# Substitutions in an antibody Fv against a bacterial ABM domain-containing protein

Target, a bacterial ABM domain-containing protein: MISREWKCTLPRRHRDGFMEHLYATGVAETSALPGYRGYQILERELPGDVAEVTLVTYWGSLEDIKAFAGEDIGVAVLYPGDEVYELVPETVVRHYGVVGAAWPTGKE

Starting Fv, with heavy (HC) and light (LC) chains each numbered sequentially: VH: EVTLKESGPALVKPTQTLTLTCTFSGFSNPYDVGDSGWIRQPPGKALEWLANIYISNRKFYNPSLKNRLTISKDTSKNQVVLTMTNMDPVDTATYYCARLAGLAFDVWGQGTMVTVSS VL: DIQMTQSPSSLSASVGDRVTITCLASEDVINSLAWYQQKPGKAPKLLIYAADKLQSGVPSRFSGSGSGTDYTLTISSLQPEDFATYYCQQHDAWPFTFGGGTKVEIK

A model of the two together, with the target as the first chain:
């Protein structure tokens, strides 16, 4: 299983609107592609009323990710309308092999 | 409420190119024309998936139709268009457009019957 | 391509009967499976997505189950309006493929 990690920052005041946008774009599209295995959205606050948002998507293989990201999977997929949220997205995306996972409820 | 409607010719001659338009209505944001696809059904037969188009404009086609298909969208008109070249009588079917939500087609158009004959 | 084999191809049942339709995939589809109902002259209607999740507005007498290669649609108490053809569809791999359909007729 492979994870794909995309990060952005934006003003905290825009966080809620952007979250709805993210569900309607990156989450909706990836979840409709073969090989998709799930997602996480991670958030933290940074100094200066900045929110950092990370979308992690899970896939069966690197080949499956090409359906979403194209042949150069390291290039981020960006959507129109991001500018409304003053979004500063990372344009380079990292991929990881998932070598272990368990959830805190004691199921491993 | 999102609704979809197919439009195009009911009759096509062999070798001609078919162009079908799917018009989306009943939505209020730019991503409601989101992920969508085309499916056909020959009379009395099973459903066959043809093509999908995604929010990012990525496109996927049934490989059995060997480069006969082109899918595109025009979000300013709320439309998705399917073009199928070199039509043959075996392509006679009802053609549906449908919205893809997650892993399933959750809203379908009423379908348009296309007959291919001399 | 992942082949989807439905059984039976047709069945007749009485109102109130429990009806079970099976769908066999040629490969593990990892619960990436949907069920559709199609009435004569109408477009398909989504019933079940992700193998076991009921679509909004679909009666609770419909349920989906299964995993791996074996999936089942169950109608717990058949109603007159359930006369239709039912299709399974996988979306784990390209191309998306449908089963051959199961026609349900009311006795």
């Amino acid at each position: 299983m492979i994870s794909r990690e995309w990060k952005c920052t934006l003003p905290r005041r825009h966080r809620d609107g952007f979250m709805e946008h993210l569900y309607a774009t990156g989450v909706a599209e990836t979840s409709a592609l073969p090989g998709y295995r799930g997602y996480q959205i991670l958030e933290r606050e940074l100094p200066g009323d900045v929110a950092e948002v990370t979308l992690v998507t899970y896939w069966g293989s690197l080949e499956d990710i090409k359906a979403f990201a194209g042949e150069d999977i390291g290039v981020a997929v960006l959507y129109p309308g991001d500018e409304v949220y003053e979004l500063v997205p990372e344009t380079v995306v990292r991929h990881y092999g998932v070598v272990g996972a368990a959830w805190p409820t004691g199921k491993e | 409420e999102v609704t979809l409607k197919e439009s195009g010719p009911a009759l096509v001659k062999p070798t001609q190119t078919l162009t079908l338009t799917c018009t989306f209505s009943g939505f209020s944001n730019p991503y409601d024309v989101g992920d969508s696809g085309w499916i056909r059904q020959p009379p009395g037969k099973a459903l066959e998936w043809l093509a999908n188009i995604y929010i990012s404009n990525r496109k996927f086609y049934n490989p059995s139709l060997k480069n006969r298909l082109t899918i595109s969208k025009d979000t300013s008109k709320n439309q998705v268009v399917l073009t199928m070249t070199n039509m043959d009588p075996v392509d006679t079917a009802t053609y549906y457009c449908a919205r893809l939500a997650g892993l399933a087609f959750d809203v379908w158009g009423q379908g348009t019957m296309v007959t291919v004959s001399s | 391509d992942i082949q989807m084999t439905q059984s039976p191809s047709s069945l007749s049942a009485s109102v109130g009967d429990r009806v079970t339709i099976t769908c066999l995939a040629s490969e593990d589809v990892i619960n990436s499976l949907a069920w559709y109902q199609q009435k004569p002259g109408k477009a398909p209607k989504l019933l079940i997505y992700a193998a076991d999740k009921l679509q909004s507005g679909v009666p609770s007498r419909f349920s989906g189950s299964g995993s791996g290669t074996d999936y089942t649609l169950t109608i717990s108490s058949l109603q007159p309006e359930d006369f239709a053809t039912y299709y399974c569809q996988q979306h784990d791999a390209w191309p998306f493929t449908f089963g051959g359909g199961t026609k349900v007729e009311i006795k």

All structures and binding outcomes described here are computational predictions rather than measurements.

1. HC I55W weakens predicted binding relative to the starting design. In CDR-H2, HC Ile55 rests against target Tyr79, whereas the tryptophan variant cannot be placed with confidence. The indole may be too bulky for this site. The starting design remains the current lead.

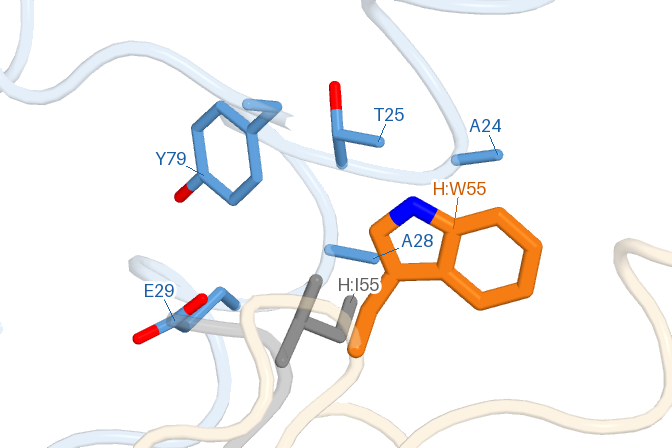
HC I55W near target Thr25, Glu29 and Tyr79, with the old side chain gray, the new one orange and target residues blue. Each close-up shows one of several predicted models, with close polar atoms joined by dashes; the text counts only contacts that most of the models share.

2. HC D35S + HC I55L leaves predicted binding about the same. Serine removes a CDR-H1 negative charge close to target Glu29 but only grazes that residue, while HC Leu55 keeps the contact with target Tyr79 and adds Thr25. These apparently helpful changes bring no net gain, and neither is retained.

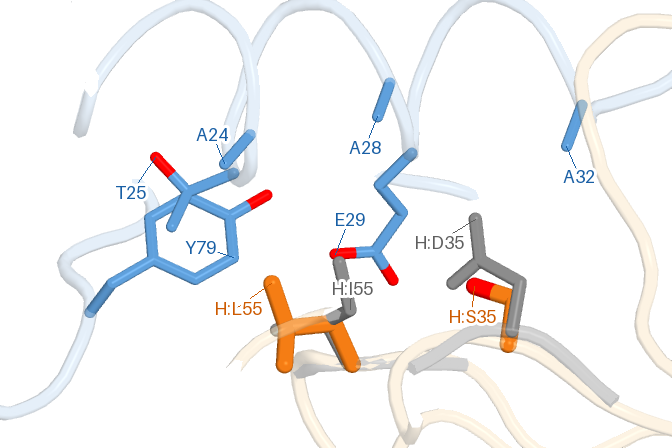
HC D35S + HC I55L with target Thr25, Glu29 and Tyr79.

3. LC D92A is computed to be unfavorable. LC Asp92, in CDR-L3, only brushes target Pro34 and Gly35, yet the alanine variant has no reliable binding geometry. Such marginal contacts do not explain the loss.

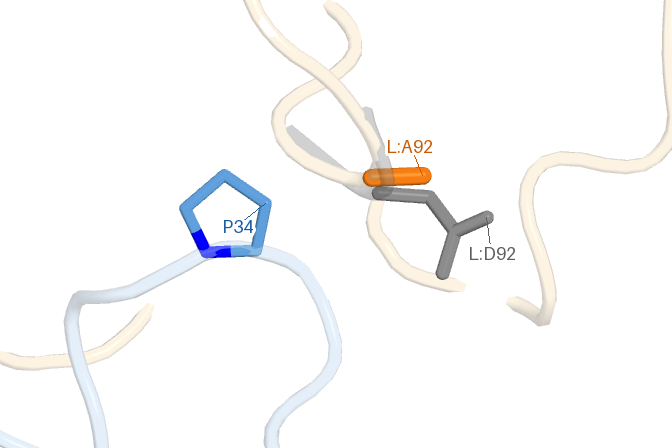
LC D92A beside target Pro34.

4. HC G102S makes little difference to predicted binding. HC Gly102 of CDR-H3 lies at the edge of contact with target Ser31 and Ala32, and serine just reaches Ser31. The position appears peripheral, and glycine stays.

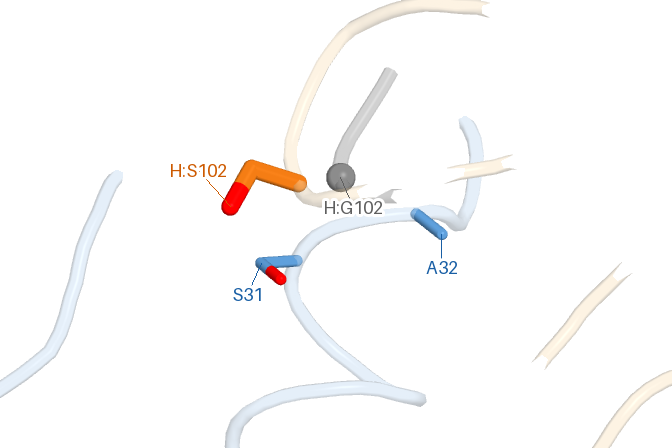
HC G102S with target Ser31 and Ala32.

5. With HC Y54M, predicted binding is weaker. HC Tyr54 in CDR-H2 lies against target Glu29, Ala32 and Leu33 and hydrogen-bonds to the Ala32 backbone. The variant's placement is uncertain, plausibly because methionine supplies neither the flat ring nor the hydroxyl suited to this helix end.

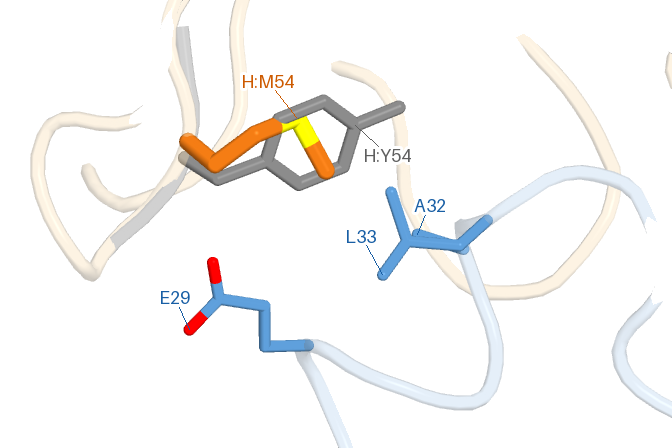
HC Y54M with target Glu29, Ala32 and Leu33.

6. LC I30Y strengthens predicted binding and gives a new current lead. Both side chains at this CDR-L1 position contact target Arg37, but an aromatic ring may offer arginine a better surface. LC Asp92 also gains a hydrogen bond to the target Gly35 backbone, so part of the benefit could be indirect.

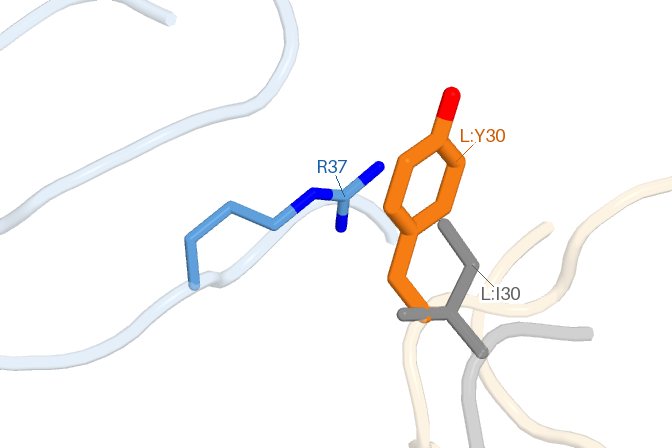
LC I30Y beside target Arg37.

7. HC F60L is computed to be unfavorable. The CDR-H2 phenylalanine contacts target Ala67, whereas leucine meets Pro34 instead, and the newly gained hydrogen bond from LC Asp92 to target Gly35 disappears. The ring's longer reach may help seat the Fv.

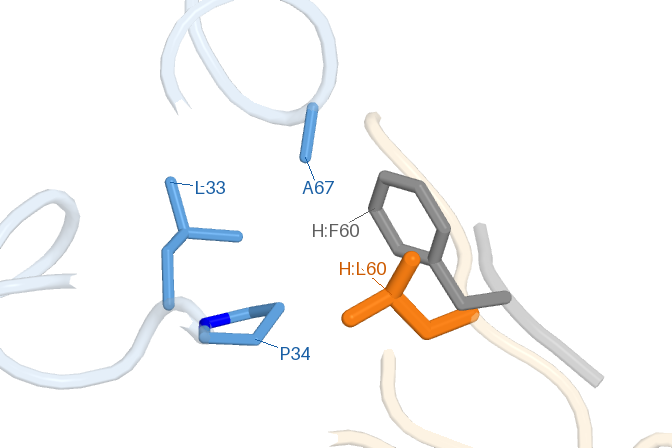
HC F60L with target Leu33, Pro34 and Ala67.

8. HC Y54N + LC F96Q makes predicted binding much weaker. In the current lead, HC Tyr54 covers target Glu29, Ala32 and Leu33, and LC Phe96 of CDR-L3 rests on Pro34. No dependable complex emerges with the two amides. Loss of aromatic packing is a likely cause, although the individual contributions cannot be separated.

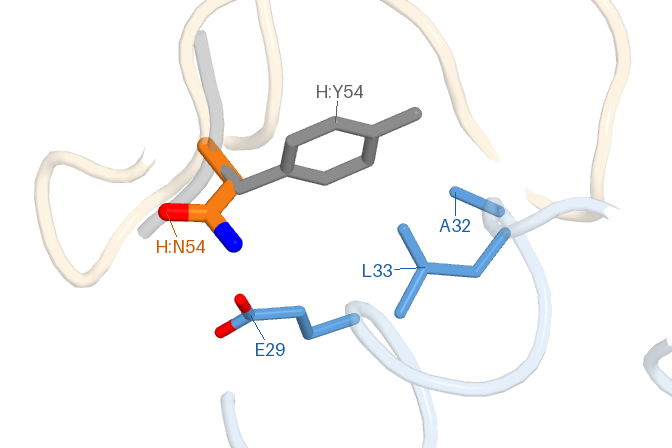
HC Y54N, overlaid on the earlier design's pose, with target Glu29, Ala32 and Leu33.

9. LC D92I is computed to be strongly unfavorable. In the current lead, LC Asp92 forms a salt bridge with target Arg37 and hydrogen-bonds to the Gly35 backbone through both its main chain and its side chain. Isoleucine cannot reproduce the polar side-chain interactions, which may explain why the variant lacks a well-defined binding mode.

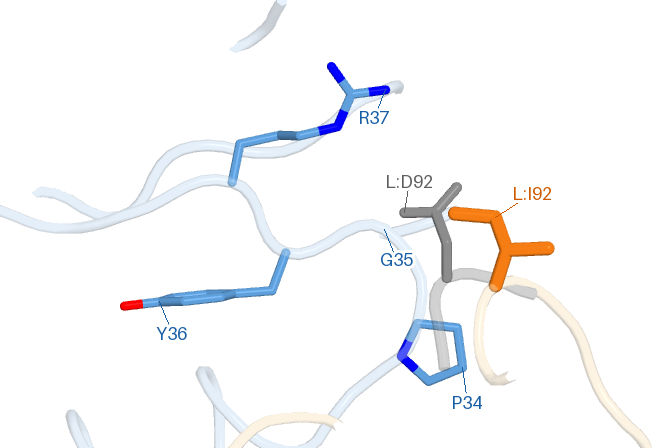
LC D92I with target Pro34, Gly35, Tyr36 and Arg37.

10. For HC L100I, predicted binding is much weaker. HC Leu100 in CDR-H3 sits against target Ala32, while the isoleucine variant cannot be positioned reliably. Since the two residues share size and hydrophobic character, branching nearer the backbone probably disturbs the fit or the loop's shape.

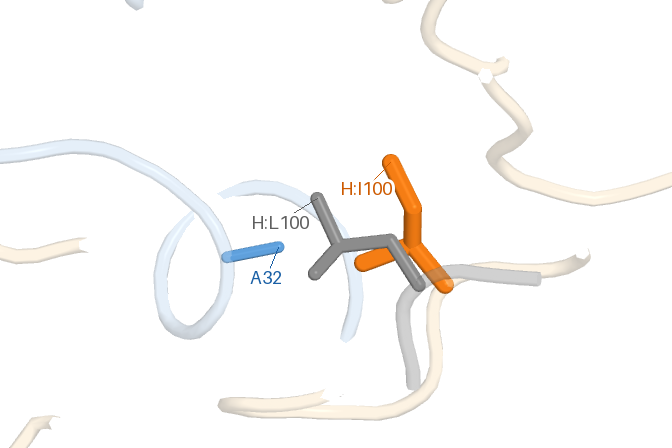
HC L100I beside target Ala32.

11. HC L103G makes predicted binding much stronger and is carried forward. The CDR-H3 leucine only skims target Ser31 and Tyr36, and glycine is similarly marginal at Ser31 and Ala32. Direct contacts do not account for the gain; reduced bulk or greater backbone freedom may let the loop settle better.

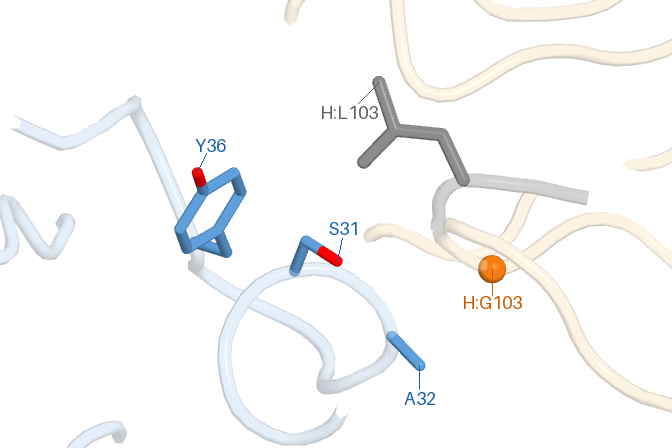
HC L103G with target Ser31, Ala32 and Tyr36.

12. HC R58W sharply weakens predicted binding. In the current lead, HC Arg58 of CDR-H2 lies along target Phe68 and hydrogen-bonds to its backbone. The tryptophan complex is poorly defined, suggesting that a rigid indole cannot replace this long, flexible hydrogen-bond donor.

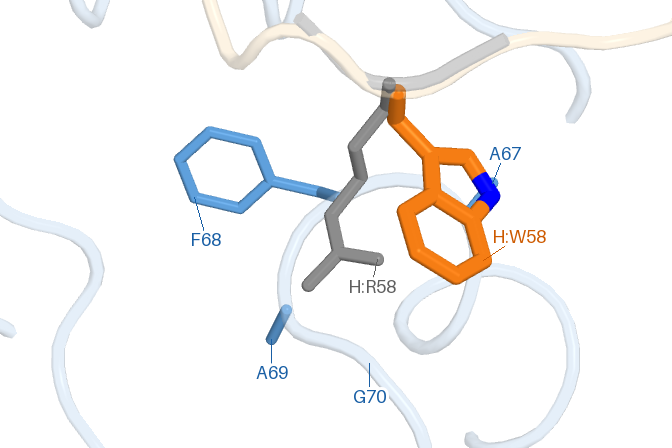
HC R58W, overlaid on the earlier design's pose, with target Ala67, Phe68, Ala69 and Gly70.

13. HC R58I is computed to be highly unfavorable. Isoleucine preserves packing against target Phe68 but loses the hydrogen bond. Contacts gained elsewhere do not compensate: the HC Ile55 backbone bonds to target Glu29, HC Ser56 meets target Tyr79, and HC Phe60 meets target Leu33. Together with trial 12, this suggests that arginine's polar reach matters more than packing alone.

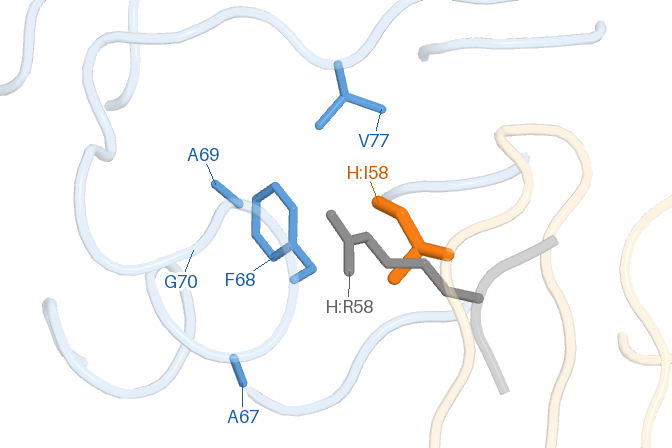
HC R58I with target Phe68, Ala69 and Val77.

14. HC D35L + LC H91G is computed to be favorable, and both substitutions enter the current lead. Leucine removes the like charge near target Glu29 and packs against Ala28, and the HC Ile55 backbone gains a hydrogen bond to target Glu29. LC position 91, in CDR-L3, scarcely contacts target Leu33 and Pro34 before or after. Trading repulsion for packing is a plausible explanation, consistent with the lack of gain with serine in trial 2, but neither substitution is tested alone.

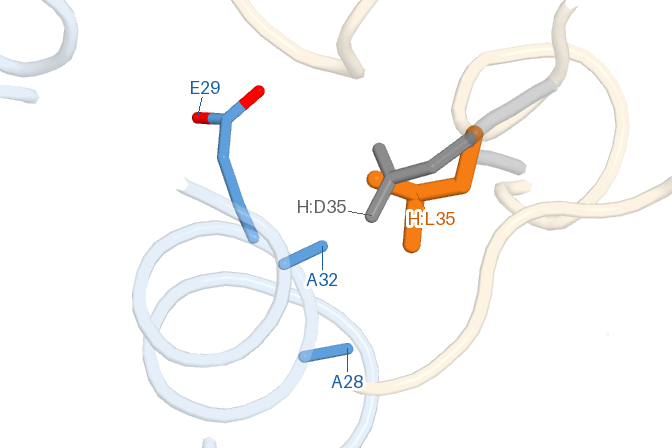
HC D35L with target Ala28, Glu29 and Ala32.

15. With HC G102F, predicted binding is essentially unchanged. Phenylalanine packs against target Ser31, where glycine only grazes Ser31 and Ala32. As in trial 4, an added side chain is tolerated without evident benefit, and the current lead stands.

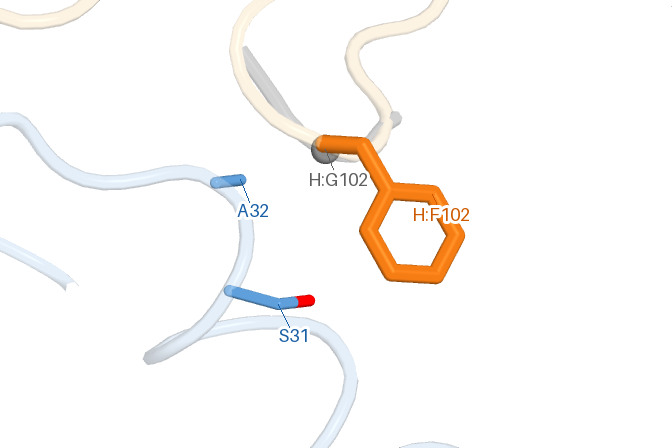
HC G102F with target Ser31 and Ala32.

16. HC I55R + LC Y30R gives much weaker predicted binding. HC Ile55 now packs against target Thr25, Glu29 and Tyr79, and LC Tyr30 against target Arg37; the double-arginine variant yields no trustworthy placement. Lost packing at HC position 55 and repulsion between LC Arg30 and target Arg37 could each contribute.

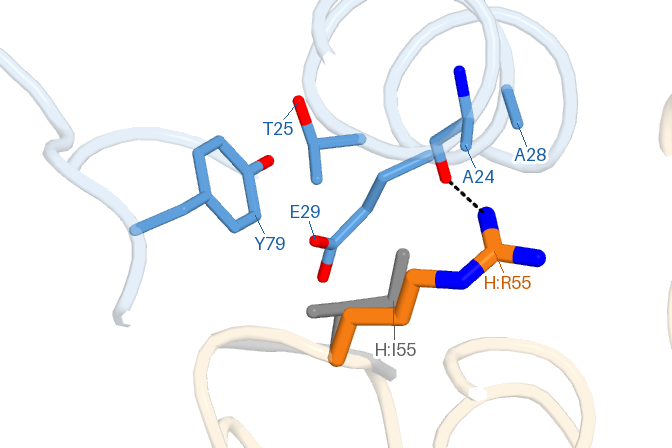
HC I55R with target Thr25, Glu29 and Tyr79.

The best design is that of trial 14, carrying HC D35L + HC L103G + LC I30Y + LC H91G. Its predicted binding is much stronger than that of the starting design, and its interface is modelled with confidence.

Final Fv: VH: EVTLKESGPALVKPTQTLTLTCTFSGFSNPYDVGLSGWIRQPPGKALEWLANIYISNRKFYNPSLKNRLTISKDTSKNQVVLTMTNMDPVDTATYYCARLAGGAFDVWGQGTMVTVSS VL: DIQMTQSPSSLSASVGDRVTITCLASEDVYNSLAWYQQKPGKAPKLLIYAADKLQSGVPSRFSGSGSGTDYTLTISSLQPEDFATYYCQQGDAWPFTFGGGTKVEIK

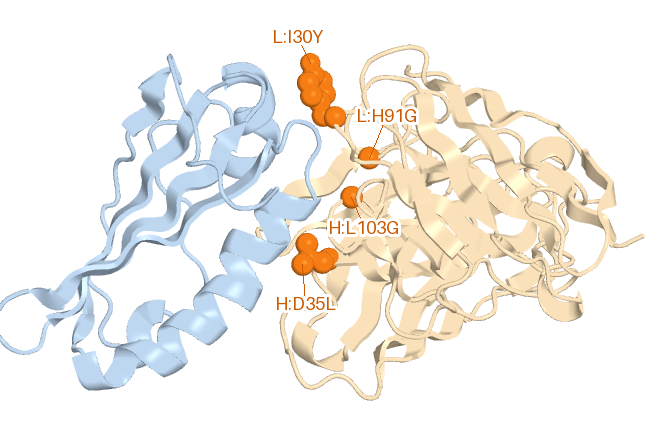
The final complex, with the target pale blue, the binder pale orange and side chains that differ from the start as orange spheres.

The predictions favor closely fitted aromatic and aliphatic side chains along the target's helical face from His21 to Ala32. HC Tyr54 and HC Leu100 converge on target Ala32, and HC Ile55 spans target Thr25, Glu29 and Tyr79. An uncharged leucine at HC position 35 is favored, at least alongside LC Gly91. Other contacts are modelled but untested by substitution: HC Tyr31 with target His21, Thr25 and the Pro80 backbone, HC Ser56 with target Glu29, and LC Trp94 with target Leu33 and Pro34.

Around this face, the predictions favor LC Tyr30 and acidic LC Asp92 at target Arg37, HC Phe60 at target Ala67, and HC Arg58 donating hydrogen bonds to the target backbone at Phe68 and Ala69. LC Phe96 supplies a ring against target Pro34. Glycine is preferred to leucine at HC position 103, while HC position 102 tolerates both small and large residues. Changes to avoid are removing the interface aromatics, making HC Arg58 or LC Asp92 hydrophobic, introducing β-branching at HC position 100, and placing tryptophan, or possibly arginine, at HC position 55.